Replacing residues in an antibody against a nitrite reductase subunit

A methionine on a surface loop stood out at the site this antibody addressed, with side chains from both antibody chains gathered around it. The loop belongs to the small subunit of an NAD(P)H nitrite reductase from Pseudomonadota, and the binder was an antibody Fv. All structures and outcomes described here came from computation, and no affinity was measured.

Target sequence: MTEWVKVCSKSELPDDSGVGALVHGHQIALFYQAELDRVFAIDNHDPVMDANVICHGIIGDLKGQWVVASPLLKQHYNLETGQCLEKSELRLRVWPVRVCQDQIEVQWAGA

Starting heavy (VH) and light (VL) chains: VH: EVQLLESGGGLVQPGGSLRLSCAASGFTYDDYIESWVRQAPGKGLEWVSAIIVVDGSTYYADSVKGRFTISRDNSKNTLYLQMNSLRAEDTAVYYCARSELRNMTEFDLWGRGTLVTVSS VL: QSVLTQPPSVSAAPGQKVTISCSGSSSTGGFYGVSWYQQLPGTAPKLLIYDDSSRPSGIPDRFSGSKSGTSATLGITGLQTGDEADYYCGTFDVEKRQAVFGGGTKLTVL

In silico complex, binder last:
Amino acid sequence: MTEWVKVCSKSELPDDSGVGALVHGHQIALFYQAELDRVFAIDNHDPVMDANVICHGIIGDLKGQWVVASPLLKQHYNLETGQCLEKSELRLRVWPVRVCQDQIEVQWAGA
Amino acid sequence: EVQLLESGGGLVQPGGSLRLSCAASGFTYDDYIESWVRQAPGKGLEWVSAIIVVDGSTYYADSVKGRFTISRDNSKNTLYLQMNSLRAEDTAVYYCARSELRNMTEFDLWGRGTLVTVSS
Amino acid sequence: QSVLTQPPSVSAAPGQKVTISCSGSSSTGGFYGVSWYQQLPGTAPKLLIYDDSSRPSGIPDRFSGSKSGTSATLGITGLQTGDEADYYCGTFDVEKRQAVFGGGTKLTVL
């Protein structure tokens, strides 16, 4: 059902770089944006190339949206909604994330 | 010194199998895509297969799907190509090549190649 | 169907310039970054140009690349006898998730 799953410590999450994590068999990309002091959690799977590489992407502000650019073909996904900016039919799953006692936790609600 | 070194080529009968190896040395980064590219005698380059090192995803040319399998042993830093159901048209020099994850269309490092001859 | 078309051969005298074209069909769905490779006789290919026009370290600026629409061009100025080689363009077919090369162009320096 719904639960908060411990993933890693905040110190393991480099500034503006991504880390991949496995939560109930599902790969999630975590990003720490230092200017916002905020953690984002988004699907690590890039459906365009069918590859688990989003955590190797670059995050940035694009037209007032915080996005991750997929490393392979550089399409942009909104880090809050998962919406692909270039292809309206593509949307990545996003998760609530929190920091609790220096631990990054992701809220898992099932498939 | 950064290099790729292929081995395992040779003469094989049609319908046979062969496994190629590509030993990588001199680089420690995981953010690469590794590919096999072949060249039949007197012909042009043909991309065969690729693997994304960090996640293990694989891709194949239509001409080899179902017959060839690309794989990697990360502990040995070695790329493999298992070739089954070989045909005469698979005769070629086989190169291993790499590209950076963020520049996937550029093969910036190539091995010397290994010759595979499929002949009855 | 994805096809990259290159002229089979080109030639020019030392010191001259030459261009080599690489044309895709409109049915490829989209070319992602065009690269160019030099293959000297008996050797492995070597990257000359990537991302349409960028040069790797160590490639002289007399090699240039450009792209317009579905067509890409490699330019070589100040031709030297050592430039005699086969030249290939390459790109990525996004829909098929496959890399693809052109048929190659043999450059003869007369």

Numbering runs sequentially along each chain. Antibody residues are marked heavy or light, and all others belong to the target.

The methionine, M49, lay in a loop running from P47 to V53. Another loop supplied P71, L72 and L73, with H56 on a helix and K74 on a strand. At the start, heavy Y59, heavy M104, light F92 and light R97 surrounded M49, while heavy L101 rested against H56, P71 and L72. Each candidate was made from, and compared with, the best design so far, called the working design.

Light Y32Q + light V94F was predicted to weaken binding. In CDR-L1, the glutamine kept the tyrosine's contact with L73 but lost its hydrogen bond to K74. In CDR-L3, the valine had also leaned on L73, whereas the phenylalanine only grazed K87. Heavy L101 lost L72 as well. New contacts from heavy N103 and light F31 apparently did not make up for the looser hold on these leucines, and the starting design was kept.

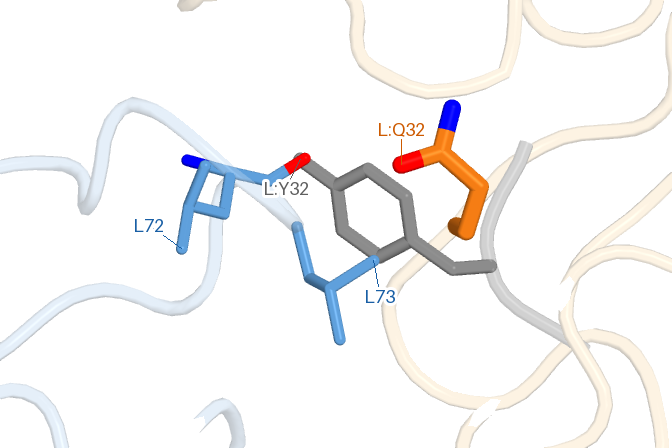
Light Y32Q near target L72 and L73, with the old side chain in gray, the new one in orange and target residues in blue. The close-ups each come from a single predicted structure, whose polar contacts are dashed; a bond that most other predictions lack is treated as absent in the text.

Heavy D55K + heavy R102E + light V94E was computed to be strongly unfavorable. The lysine, in CDR-H2, gave up a hydrogen bond to the N52 backbone and lay against H56. Heavy E102, in CDR-H3, traded packing on I58 and P71 for contact with A69 and a backbone hydrogen bond to P71. Light E94 left L73 for a salt bridge with K87. The antibody shifted, separating heavy V54 and heavy L101 from H56 and breaking the hydrogen bond from heavy Y59 to M49. The new polar contacts probably could not repay that disruption.

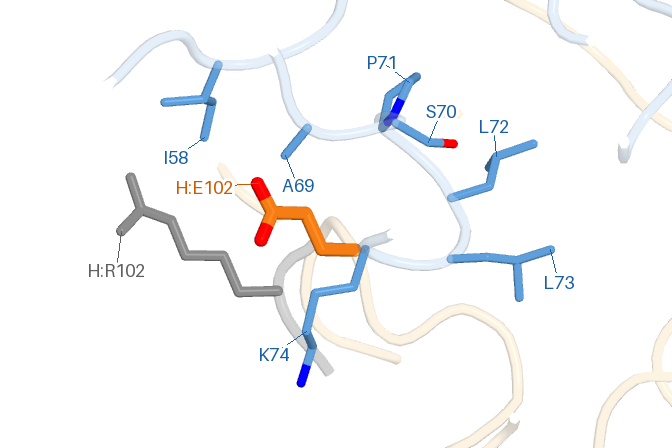
Heavy R102E with target I58, A69 and P71 to K74, the old binder overlaid on the new pose.

On its own, light R97Q was predicted to weaken binding severely. This CDR-L3 arginine had donated hydrogen bonds to the backbone of P47 and V48 while lying against M49. With glutamine, the complex could not be modelled reliably. Glutamine is shorter and neutral, so it plausibly lacked the reach and the spread of donors that let arginine hold neighboring backbone carbonyls.

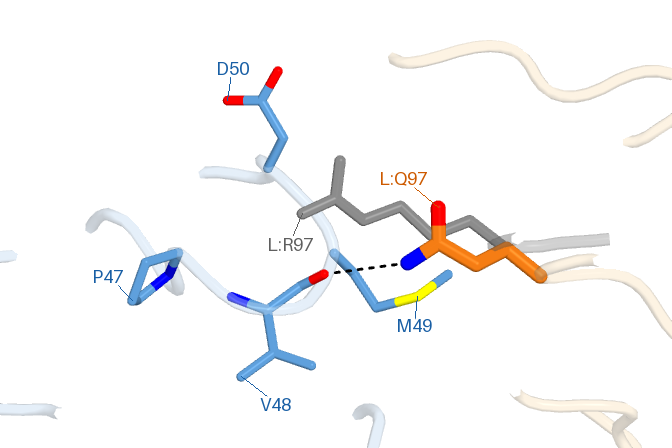
Light R97Q beside target P47, V48, M49 and D50.

Heavy D31E + light F92I was computed to be favorable and became the working design. In CDR-H1, the aspartate had hardly reached H56, but glutamate, longer by a methylene, hydrogen-bonded to it. In CDR-L3, isoleucine preserved the phenylalanine's packing against M49 with less bulk, and heavy M104 gained contact with L73. Either better reach or a better nonpolar fit could explain the gain, since neither replacement was tested alone.

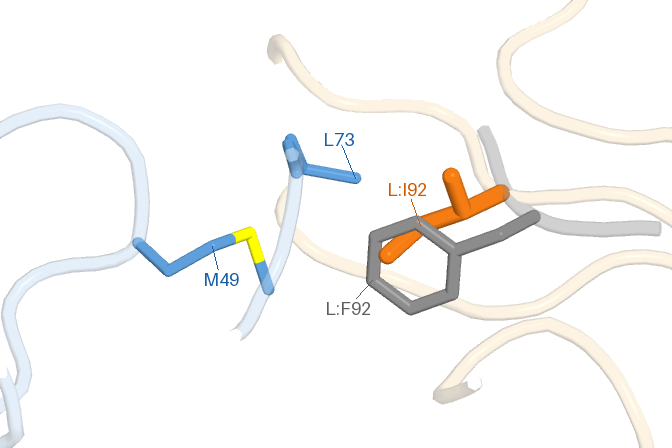
Light F92I with target M49 and L73.

The pair heavy R102K + light V94T was predicted to weaken binding and was set aside. In the working design, the arginine hydrogen-bonded to the H56 backbone and packed against I58 and P71, while its own backbone bonded to K74. Lysine retained only I58, suggesting that positive charge was not enough. The more polar threonine moved from L73 to V48. Heavy M104 also lost L73, although light I92 picked it up and light R97 gained a salt bridge with D50.

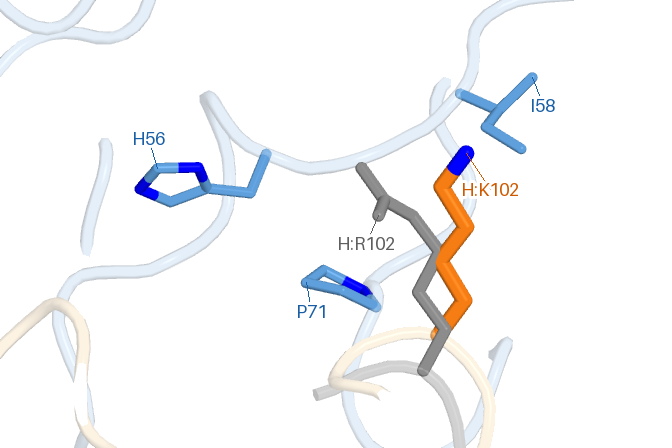
Heavy R102K with target H56, I58 and P71.

The single replacement heavy E106A was predicted to strengthen binding and was carried forward. Neither glutamate nor alanine at this CDR-H3 position touched the target consistently, so contacts did not explain the result. An effect on loop shape, or the removal of a negative charge facing an acidic target, was possible but unproven.

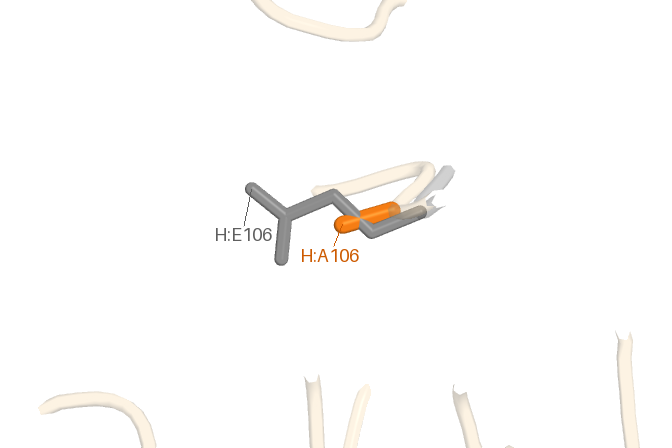
Heavy E106A, with no target residue near enough to be drawn.

For heavy S57D + light R97K, the computed effect was very unfavorable. The CDR-H2 serine had only brushed D50 and A51, and aspartate added packing on A51 and a hydrogen bond to the N52 backbone. Lysine stayed against M49 and D50 but lost the arginine's hydrogen bonds to P47 and V48. Together with the glutamine result, this pointed to a need for the guanidinium group, though placing an aspartate near D50 may also have cost something.

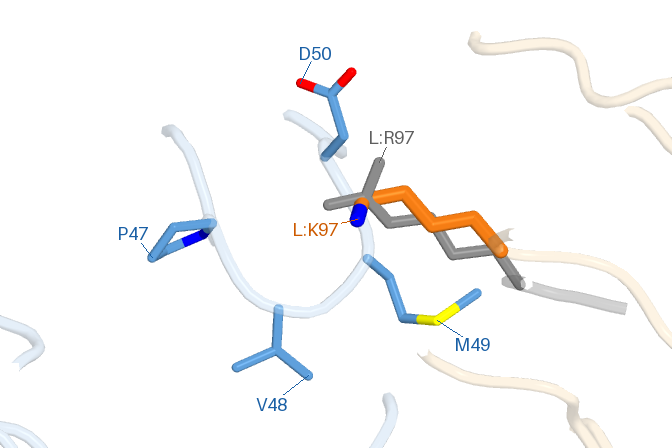
Light R97K alongside the target loop from P47 to D50.

Heavy Y59V + heavy R102Y + light V94W was predicted to weaken binding greatly. The valine, in CDR-H2, still touched M49 but had no hydroxyl to bond to its backbone. Heavy Y102 spread across I58, A69, S70, P71 and K74 and hydrogen-bonded to the backbone of H56 and I58. Light W94 exchanged L73 for V48, K87 and L90. The pose moved, heavy E31 lost its bond to H56, and heavy L101 lost H56 and P71. The large aromatics seemed to have won their contacts at the expense of established ones.

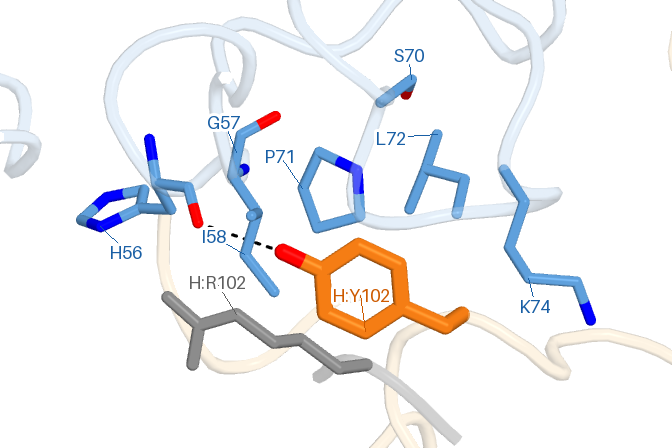
Heavy R102Y among target H56, G57, I58, S70, P71, L72 and K74.

Heavy N103Q + light F31L + light G33F was computed to be favorable, making it the new working design. Heavy position 103 and light position 31 had no lasting target contact before or after. In CDR-L1, however, phenylalanine replaced a glycine that had made none either, and packed against L73 and K74. Light Y32 relinquished L73, heavy M104 gained M49, and light R97 formed a salt bridge with D50. A ring covering the leucine and the lysine's hydrocarbon stem was the likeliest benefit, although it was never isolated.

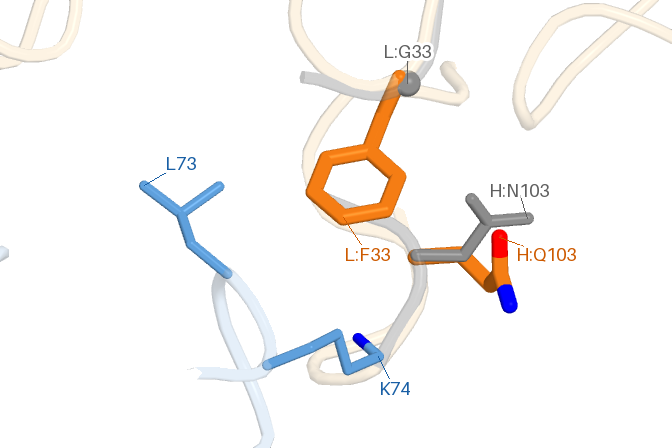
Light G33F and heavy N103Q, shown with target L73 and K74.

Predicted binding weakened with heavy I52V + heavy Y59R, both in CDR-H2. The isoleucine by then only skimmed A51, V53 and L72, and the smaller valine skimmed just V53. Arginine hydrogen-bonded to the backbone of M49 and D50 but lacked the tyrosine's packing on M49. An added hydrogen bond was apparently a poor exchange for nonpolar cover, and the pair was dropped.

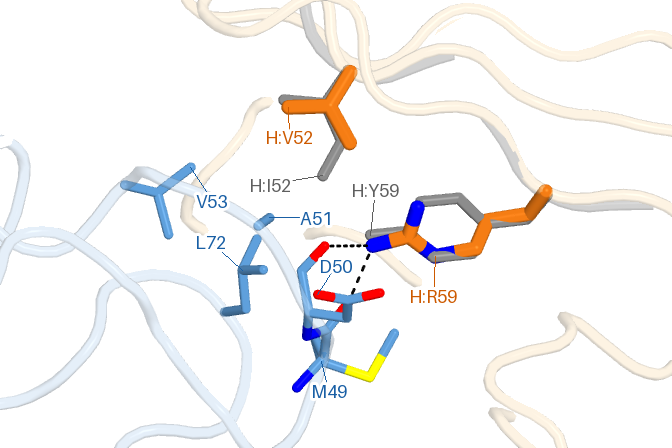
Heavy Y59R and heavy I52V with target M49, D50, A51, V53 and L72.

Heavy Y59W + light I92Y was computed to be highly unfavorable. Tryptophan kept both the hydrogen bond and the packing at M49 and added A51. Light Y92 kept M49 and added L73, while heavy I52 gained V53. The contacts alone did not account for the loss. Enlarging both side chains may have crowded the methionine, or buried the new hydroxyl without a partner.

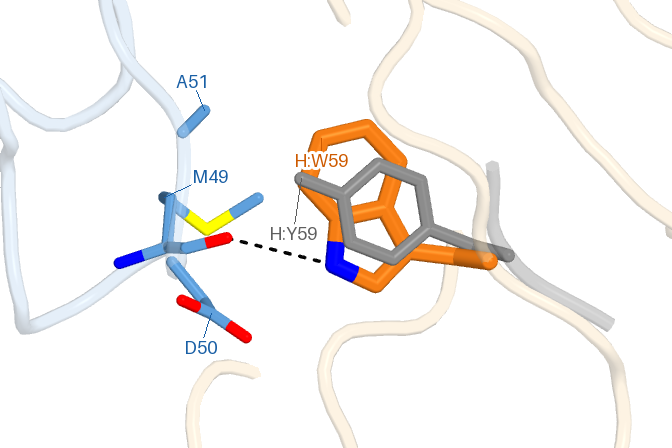
Heavy Y59W next to target M49, D50 and A51.

A large predicted weakening of binding followed heavy E31S + heavy I33W + heavy S57R. The short serine lost the glutamate's hold on H56. Tryptophan, in CDR-H1, packed against L72, which isoleucine had scarcely touched. Heavy R57 reached D50 and A51, forming a salt bridge and a backbone hydrogen bond with D50, but light R97 lost its own contact with that aspartate. The salt bridge had thus merely changed hands, which may explain why it did not offset the loss at H56.

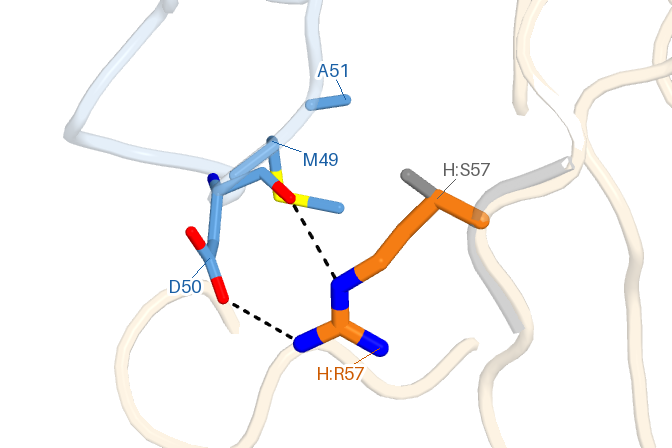
Heavy S57R with target M49, D50 and A51.

Heavy L101R + light I92P proved strongly unfavorable in the computation. The CDR-H3 leucine had sat against H56, P71 and L72, and the isoleucine against M49. No dependable pose emerged afterward. Arginine would bring charge into a largely nonpolar patch, and proline could distort CDR-L3, so either might have been responsible.

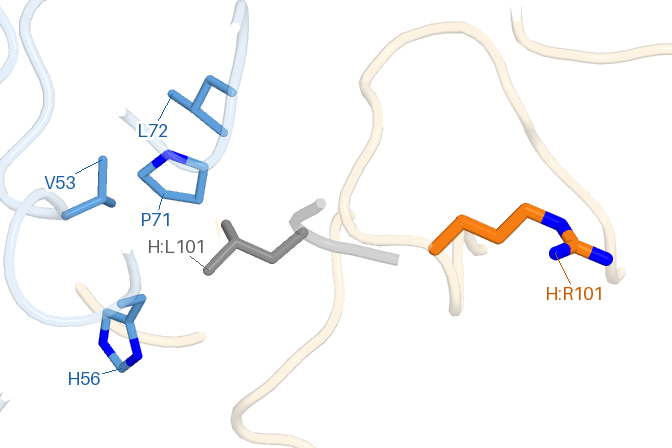
Heavy L101R overlaid on the earlier pose, with target V53, H56, P71 and L72.

Heavy L101E alone was predicted to weaken binding sharply. It too yielded no trustworthy pose in place of the leucine's fit against H56, P71 and L72. With both charges faring badly, and this one tested in isolation, the patch appeared to need a hydrophobic partner.

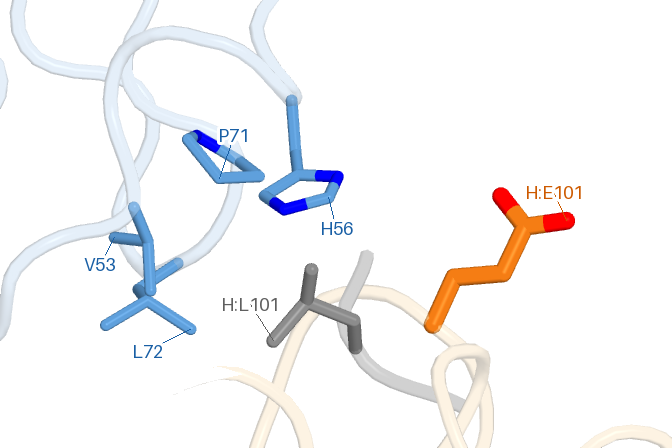
Heavy L101E overlaid on the earlier pose, with target V53, H56, P71 and L72.

The best design overall therefore carried heavy D31E + heavy N103Q + heavy E106A + light F31L + light G33F + light F92I. Its interface was modelled with confidence, and it was predicted to bind far better than the start.

Final sequences: VH: EVQLLESGGGLVQPGGSLRLSCAASGFTYDEYIESWVRQAPGKGLEWVSAIIVVDGSTYYADSVKGRFTISRDNSKNTLYLQMNSLRAEDTAVYYCARSELRQMTAFDLWGRGTLVTVSS VL: QSVLTQPPSVSAAPGQKVTISCSGSSSTGGLYFVSWYQQLPGTAPKLLIYDDSSRPSGIPDRFSGSKSGTSATLGITGLQTGDEADYYCGTIDVEKRQAVFGGGTKLTVL

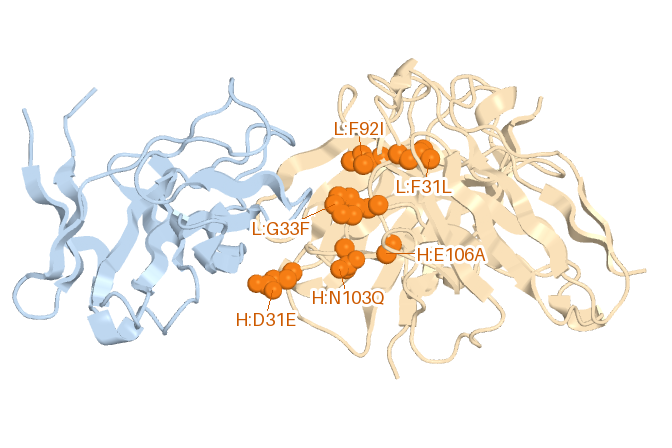
The final complex, with the target in pale blue, the binder in pale orange and side chains that differ from the start as orange spheres.

For this target, the predictions favored a binder that encloses M49 and grips the backbone around it. Light R97 bonded to P47 and V48 and paired with D50, heavy Y59 combined packing with a hydrogen bond at M49, and heavy D55 bonded to N52. Light I92 and heavy M104 completed the nonpolar cover. Across H56 and P71 to K74, they favored hydrophobic side chains at heavy L101, heavy V54, light V94 and light F33, flanked by heavy E31 reaching H56 and heavy R102 bonding to its backbone. Alanine was preferred to glutamate at heavy position 106, for reasons unknown.

The predictions argued most directly against replacing light R97 or putting a charge at heavy position 101. With less certainty, since these replacements came in groups, they disfavored extra bulk around M49, changes to heavy Y59, heavy R102 or light V94, and new contacts that displaced existing ones.